A binder to this site on L-rhamnose mutarotase from Propionibacteriaceae had to satisfy two kinds of surface at once: aliphatic and aromatic side chains that favor burial, and charged or polar groups that need partners when they lose water. The binder was a nanobody, numbered sequentially along its chain rather than by an antibody scheme. All structures and binding outcomes here were predicted by computer, not measured.

Target sequence: MPRYCLRGQVRPDQVAEYRRVHTEVWPEMLAALRDAGWHDYSLYVGDDGVLVGFVSTDAGDDLDAIQRRVQGPVNDRWQRSVAALFASEGAPDQAWQVLPEVFHLD

Starting nanobody, the first parent sequence: EVQLQASGGGLVQAGGSLRLSCAASRSLLSGGEVGWYRQAPGKQRELVASIFSDGDTEYPDSVKGRFAISRDNAENTVYLQMNSLKPEDTAVYYCNTFLVPFGPFWGQGTQVTVSS

Co-folded model of the target and the binder:
């Protein structure tokens, strides 16, 4: 099963709030992620706001496919509810990335 | 890397029209919420159009009836049609979308200048 490593950035002054809101992820948002094919999905955030995620997909899927499928009214509402936790400057930010795998052990 | 690019700006006379494009390096825009914003010098960035995942659109009163947002999922592109342009529409225009898990993701801006 394909697996992806995602790196992003939460505003450092919002890390505590980021952690708190993720203890209460809406049941409908969890369902949207599951139905879209987000498997074994974990998020980690450091005290400096560095955000790291891991997600697996079904064979034949990829990150673009599961990202497309999770879009919908539930995700619209979830994204708006957490938007303030991230930088909101006008210029594009390349803080988030899909990181390549360099090592794997079965 | 994911890239989001606003383009199509330029100089236009009052009463004229421009169409802006927001394109992504991946299929990011084919189903998600996309917003167009503008920022004039010395002002805060303001929303001027949204298209939601269900296709509904929203506009502030300042541009309603003059601006129209649309989506072409086959081309992974979102457009802003701006008609009846006024000098107060002069600004840098930006598009954004939302990516799980990263929240709002912004593109490079494009300058629109409306001369009287």
């Amino acid at each position: 099963m394909p697996r992806y490593c995602l790196r992003g950035q939460v505003r450092p002054d919002q890390v505590a709030e980021y952690r708190r809101v993720h203890t209460e992820v809406w049941p409908e948002m969890l369902a949207a992620l599951r139905d879209a094919g987000w498997h074994d999905y974990s998020l980690y955030v450091g005290d400096d706001g560095v955000l790291v995620g891991f997600v697996s997909t079904d064979a034949g899927d990829d990150l673009d496919a599961i990202q497309r499928r999770v879009q919908g009214p539930v995700n619209d509402r979830w994204q708006r509810s957490v938007a303030a936790l991230f930088a909101s400057e006008g210029a594009p930010d390349q803080a988030w990335q899909v990181l390549p795998e360099v090592f794997h052990l079965d | 890397e994911v890239q989001l690019q606003a383009s199509g700006g330029g100089l236009v006379q009052a009463g004229g029209s421009l169409r802006l494009s927001c394109a992504a390096s991946r299929s990011l825009l084919s189903g998600g919420e996309v917003g167009w914003y503008r920022q004039a010098p010395g002002k805060q960035r303001e929303l001027v159009a949204s298209i939601f995942s269900d296709g509904d659109t929203e506009y502030p009163d300042s541009v309603k009836g003059r601006f129209a947002i649309s989506r072409d999922n086959a081309e992974n592109t979102v457009y802003l049609q701006m008609n009846s342009l006024k000098p107060e529409d002069t600004a840098v225009y930006y598009c954004n979308t939302f990516l799980v898990p990263f929240g709002p993701f912004w593109g490079q801006g494009t300058q629109v200048t409306v001369s009287s």

At the start, binder CDR3 lay against the target's strands and Trp96, while CDR1 and CDR2 met helical residues such as Asp64, Asp76 and Arg80.

## Variant 1

With Leu99→Phe and Pro101→Leu in CDR3, the modelled interface improved greatly. Phe99 kept leucine's contacts with target Gln67 and Trp96 and added Leu6, Trp38 and Leu63. Pro101 had touched target Leu6 and Leu43; Leu101 instead packed against Val25, Leu33, Tyr41 and Trp78, its backbone hydrogen-bonding to Tyr18 and His22. Fuller nonpolar burial and the backbone NH that proline lacks may both have helped. This became the parent sequence.

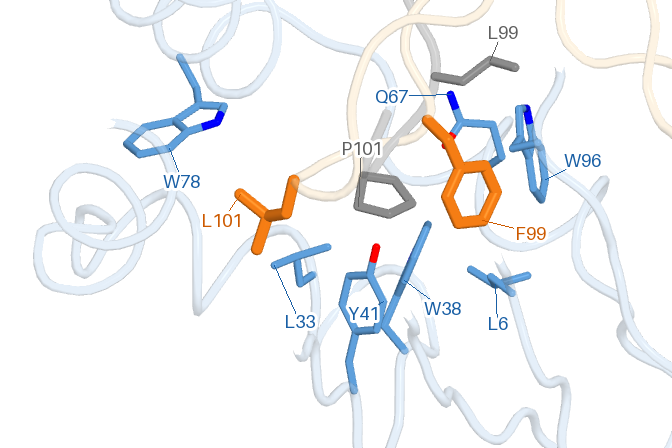
Pro101→Leu and Leu99→Phe near target Leu33, Trp38, Trp78 and Trp96, with old side chains gray, new ones orange and target residues blue. Throughout, dashed lines are the polar contacts of just the one model drawn; the discussion ignores those that don't recur across predictions.

## Variant 2

Leu28→Val in CDR1 and Phe102→Met in CDR3 left computed binding about level, so the parent sequence stayed. Val28 lost target Gln67 and only grazed Asp64. Met102 gave up Gly8 and Trp96 but held Leu6, Arg7, Leu43 and Leu51, suggesting that a flexible hydrophobe could stand in for the ring.

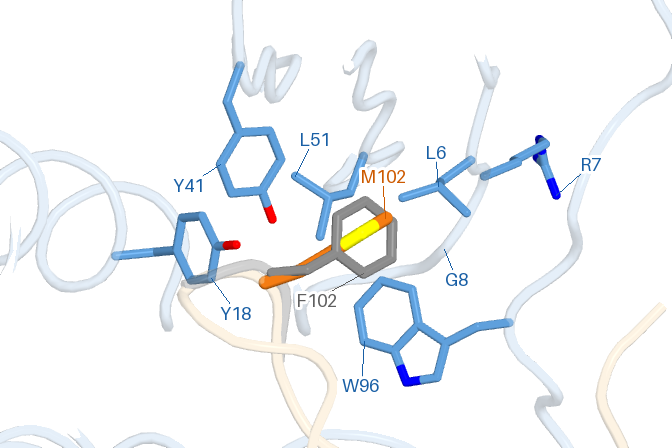
Phe102→Met beside target Leu6, Arg7, Leu51 and Trp96.

## Variant 3

The CDR3 pair Phe99→Val and Phe102→Tyr ranked worse and was dropped. Short Val99 reached only target Trp96. Tyr102 gained a hydrogen bond to the Gly8 backbone but lost packing on Arg7, Gly8 and Leu43. Either loss of packing could have been responsible.

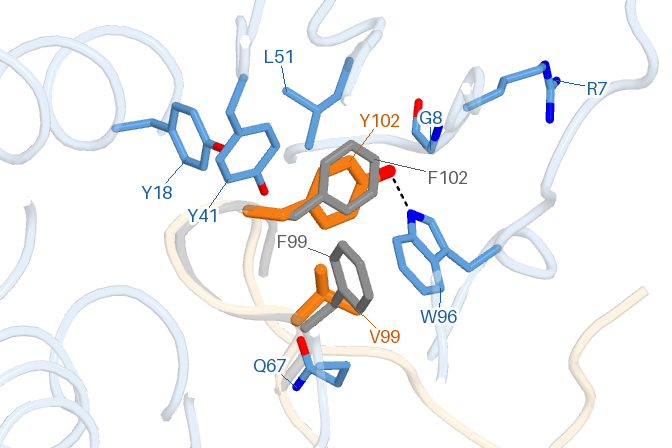
Phe102→Tyr and Phe99→Val near target Gly8, Leu51 and Trp96.

## Variant 4

Ser30→Arg in CDR1 with Ser53→Gly in CDR2 scored alongside the parent sequence and was not kept. Arg30, replacing a marginal contact, brought like charge near target Arg68, and Gly53 lost serine's hydrogen bonds to Asp76. A new salt bridge from binder Asp56 to target Arg80 may have compensated.

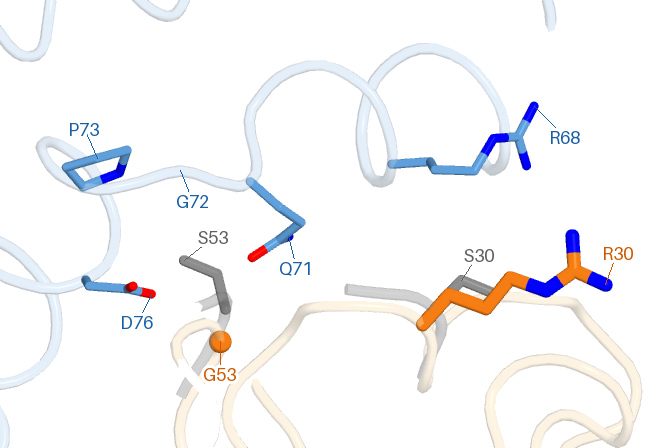
Ser53→Gly and Ser30→Arg near target Arg68, Gln71 and Asp76.

## Variant 5

Computed binding went down sharply with Phe52→Tyr in CDR2 and Leu101→Lys, and both were discarded. Tyr52 still packed on target Arg80, adding a hydrogen bond to it and contact with Asp76. Lys101 lost target Leu33, Tyr41 and the backbone bond to His22. Burying a charge in this largely nonpolar pocket was the likelier cost.

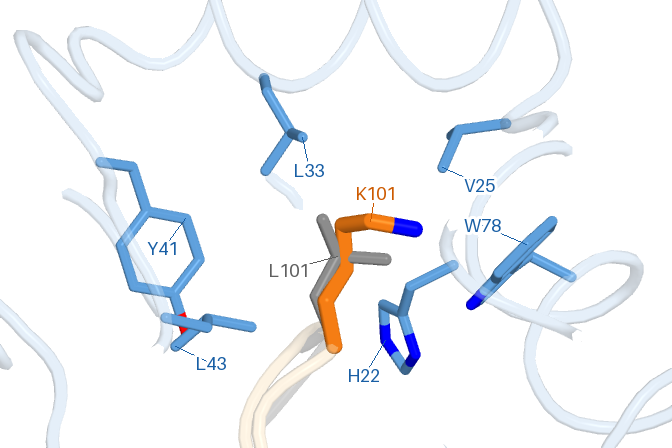
Leu101→Lys among target His22, Val25, Leu33 and Trp78.

## Variant 6

Glu58→Pro in CDR2 and Phe105→Trp in CDR3 made little predicted difference and were set aside. Trp105 lay on target Trp96 as phenylalanine had. Pro58 gave up the salt bridge to target Arg80, but binder Asp56 formed one, apparently filling in.

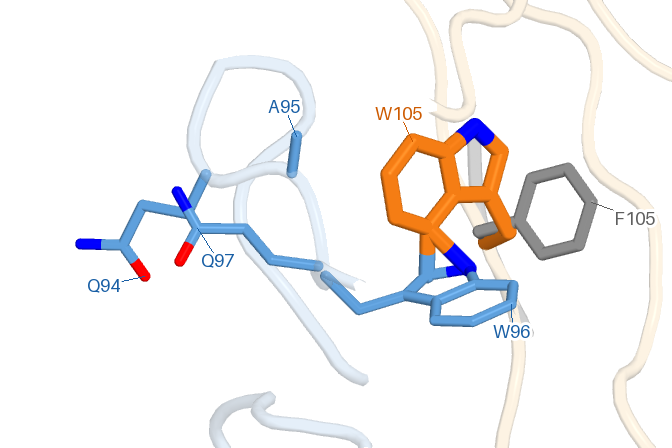
Phe105→Trp beside target Ala95 and Trp96.

## Variant 7

Gly31→Tyr in CDR1 plus Phe52→Tyr ranked level with the parent sequence, which stood. Tyr31 packed on target Arg68 and Gln71, where glycine had hardly made contact, and Tyr52 added Asp76, without evident benefit. This tolerance of Tyr52 pointed further to Lys101 as the liability in variant 5.

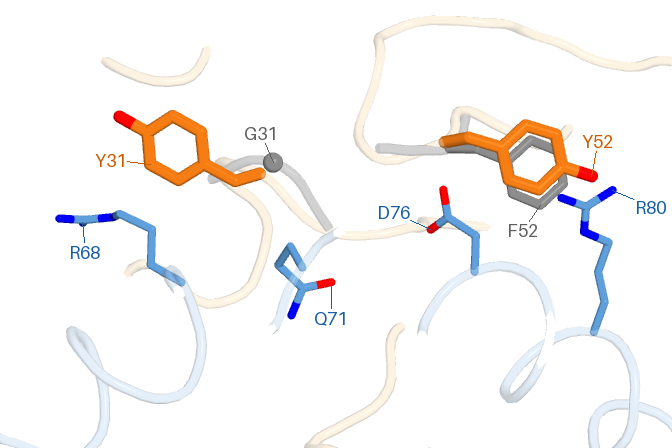
Phe52→Tyr and Gly31→Tyr near target Arg68, Gln71, Asp76 and Arg80.

## Variant 8

Phe98→Thr and Phe105→Gln, both in CDR3, were predicted to boost binding. Thr98 preserved the packing on target Gln79 and Phe86 and the backbone bond to Gln67, so a ring seemed unnecessary. Gln105 stayed on target Trp96, added Ala95 and hydrogen-bonded to the Trp96 backbone, which phenylalanine's side chain cannot do. Neither change was tested alone, and both entered the parent sequence.

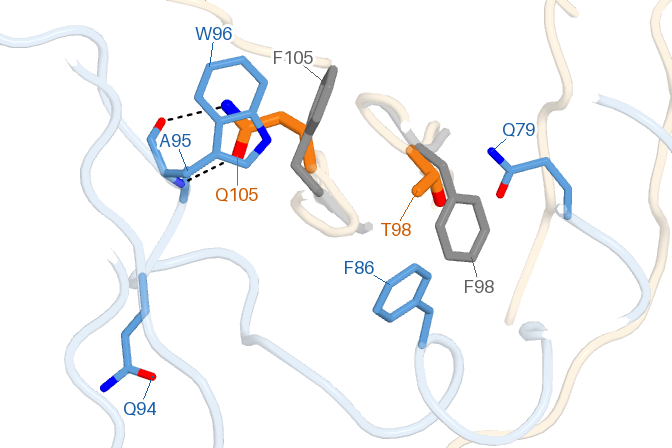
Phe98→Thr and Phe105→Gln near target Gln79, Phe86, Ala95 and Trp96.

## Variant 9

Combining Phe52→Tyr with Glu58→Ser left the modelled interface no better or worse, and neither was retained. Tyr52 matched phenylalanine's contacts with target Asp76 and Arg80. Ser58 lost the Arg80 salt bridge, which again looked dispensable.

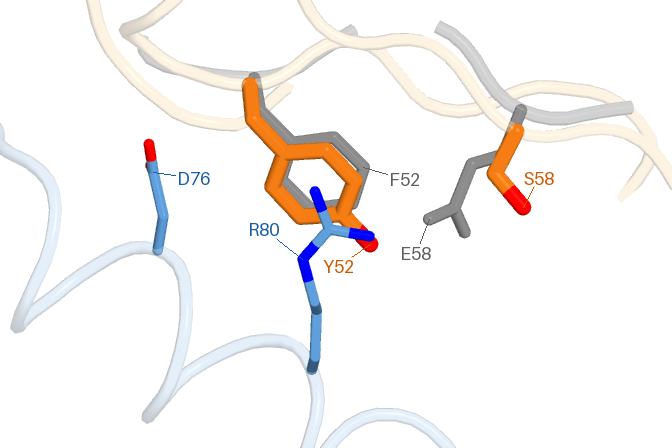
Phe52→Tyr and Glu58→Ser near target Asp76 and Arg80.

## Variant 10

Glu33→Thr in CDR1 with Leu101→Val scored far below the parent sequence and was abandoned. No reliable pose emerged, so new contacts could not explain the result. Glu33 had only brushed target Gln71 and Gln79, whereas Leu101 had been extensively packed, making the shorter valine the more plausible cause.

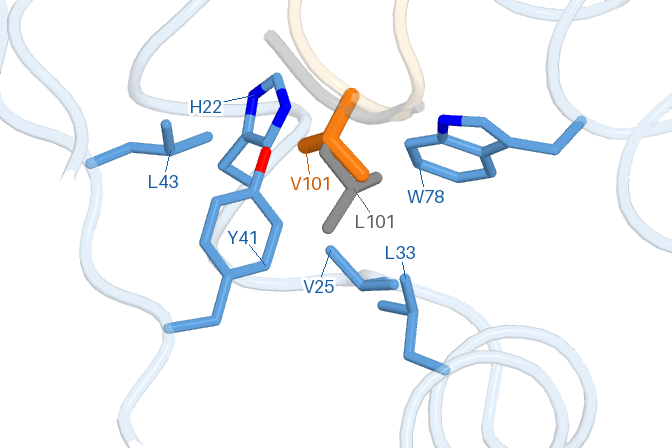
Leu101→Val with target Val25, Leu33, Tyr41 and Trp78.

## Variant 11

Computed binding went up with Glu33→Pro and Phe52→Tyr, which formed the next parent sequence. Pro33 packed on target Gln79, which glutamate had scarcely reached, and may have stiffened CDR1. Tyr52 kept the same partners, Asp76 and Arg80. Its earlier neutral showings suggested that proline mattered more, though proline was never tested alone.

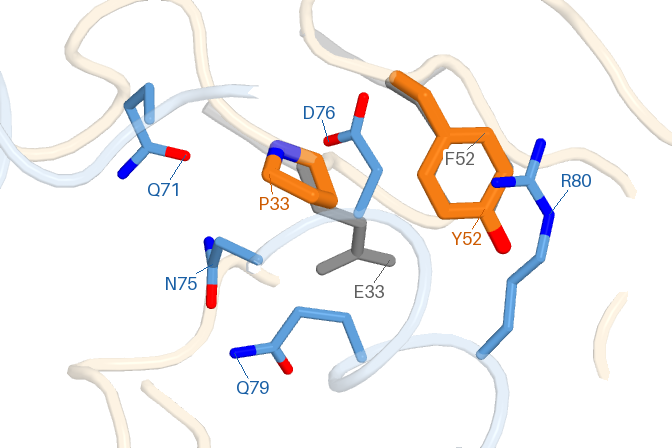
Phe52→Tyr and Glu33→Pro near target Asp76, Gln79 and Arg80.

## Variant 12

Glu58→Asp and Thr98→Tyr barely moved the ranking and were not adopted. Asp58 lost packing on target Arg80 but retained the salt bridge. Tyr98 reproduced threonine's contacts with Gln67, Gln79 and Phe86, its ring finding no new partner.

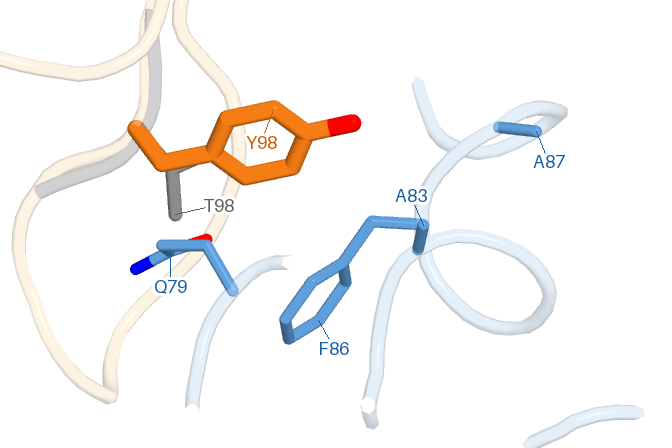
Thr98→Tyr near target Gln79 and Phe86.

## Variant 13

The modelled interface deteriorated with Tyr52→Leu and Phe99→Leu, so the parent sequence was kept. Leu52 held target Asp76 but lost Arg80, whose guanidinium group can stack against aromatic rings. Leu99 touched the same residues as phenylalanine, though perhaps less snugly. The two effects could not be separated.

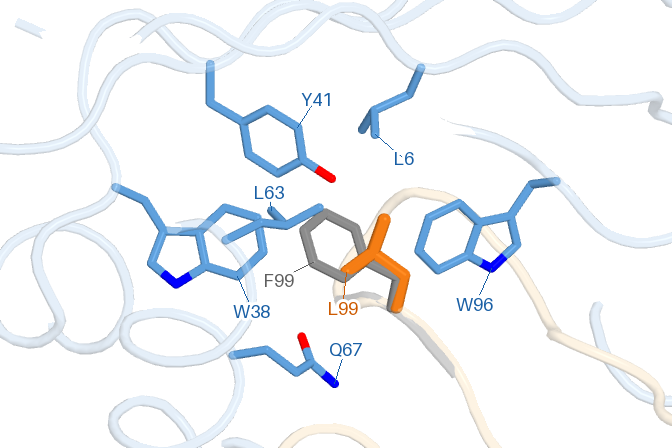
Phe99→Leu among target Leu6, Trp38, Leu63 and Trp96.

## Variant 14

With Tyr52→Trp and Thr98→Ile, computed binding held steady and the parent sequence was unchanged. Trp52 covered target Asp76 and Arg80 and also reached Gln79, consistent with various rings suiting this spot. Ile98 made the same contacts as threonine.

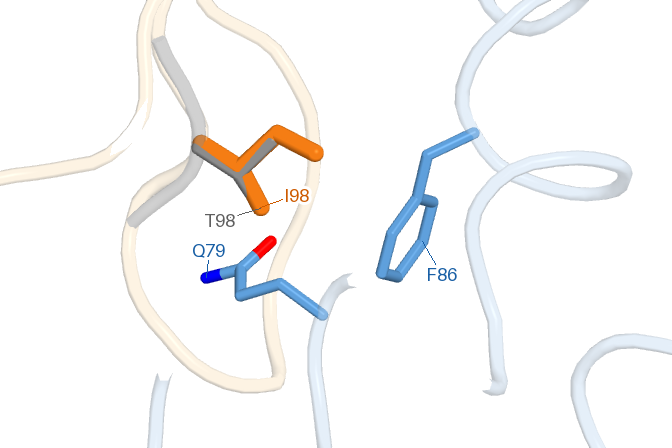
Thr98→Ile beside target Gln79 and Phe86.

## Variant 15

Tyr52→Gln and the CDR3 change Pro104→Phe were predicted to diminish binding and were not carried forward. Gln52 still touched target Asp76 and Arg80, but without a ring. Phe104 kept Phe86 and traded Glu89 for Val82 and Ala83. Binder Trp106 lost target Ala87 and its bond to the Glu89 backbone, hinting that proline had helped position the loop's end.

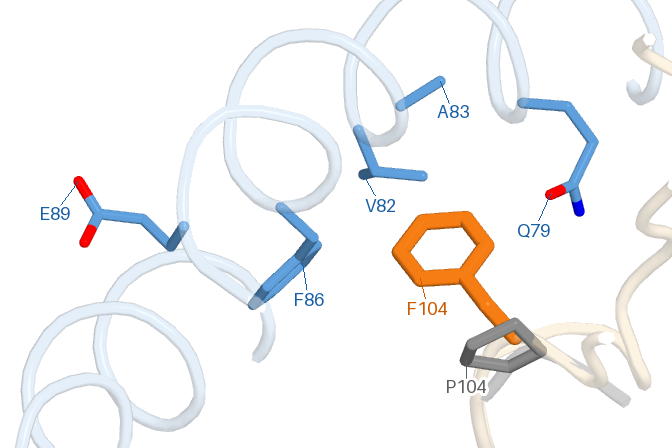
Pro104→Phe near target Val82, Ala83, Phe86 and Glu89.

## Variant 16

Leu101→Lys with Gln105→Trp ranked far worse and was discarded. Lys101 kept the backbone bonds but lost target Val25, Leu33 and Tyr41, while Trp105 forfeited glutamine's hydrogen bonds to Trp96. As in variant 5, a charge in the pocket was the probable main penalty.

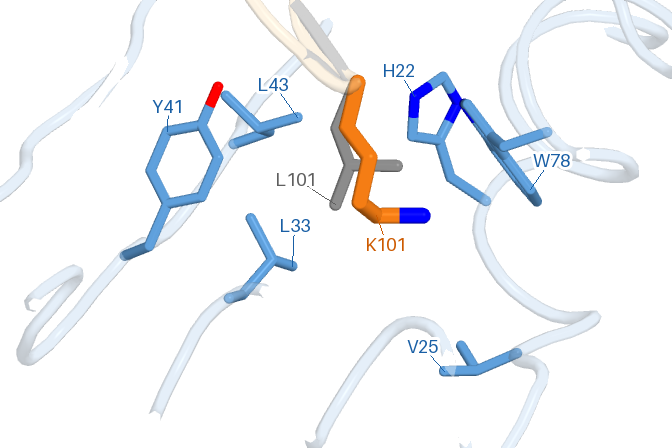
Leu101→Lys among target Val25, Leu33, Tyr41 and Trp78.

## Final design

Variant 11 was the best overall and ranked far better than the start, with a confidently predicted interface. It carried Glu33→Pro, Phe52→Tyr, Phe98→Thr, Leu99→Phe, Pro101→Leu and Phe105→Gln.

Final sequence: EVQLQASGGGLVQAGGSLRLSCAASRSLLSGGPVGWYRQAPGKQRELVASIYSDGDTEYPDSVKGRFAISRDNAENTVYLQMNSLKPEDTAVYYCNTTFVLFGPQWGQGTQVTVSS

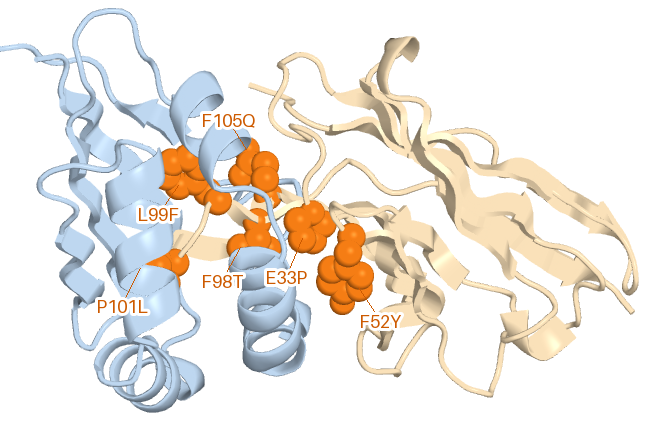
The whole final complex, with the target pale blue, the binder pale orange and side chains differing from the start as orange spheres.

## What the target wants

The predictions favored a hydrophobic CDR3 tip with its backbone hydrogen-bonded to target Tyr18, His22, Tyr41 and Gln67. Binder position 101 appeared most demanding, with leucine packed against target Val25, Leu33, Tyr41 and Trp78. Phenylalanine suited position 99, between target Trp38 and Trp96, and phenylalanine or methionine suited 102, on the strands.

Around that core, the favored designs had binder Gln105 hydrogen-bonding to target Trp96, Pro33 against Gln79, Pro104 against Phe86, and an aromatic residue at 52 over Arg80. Binder positions 58 and 98 tolerated varied side chains.

Since changes always came in pairs, the warnings are inferences: the predictions argued against lysine or valine at binder position 101, smaller side chains at 99, losing the ring at 52, and phenylalanine at 104.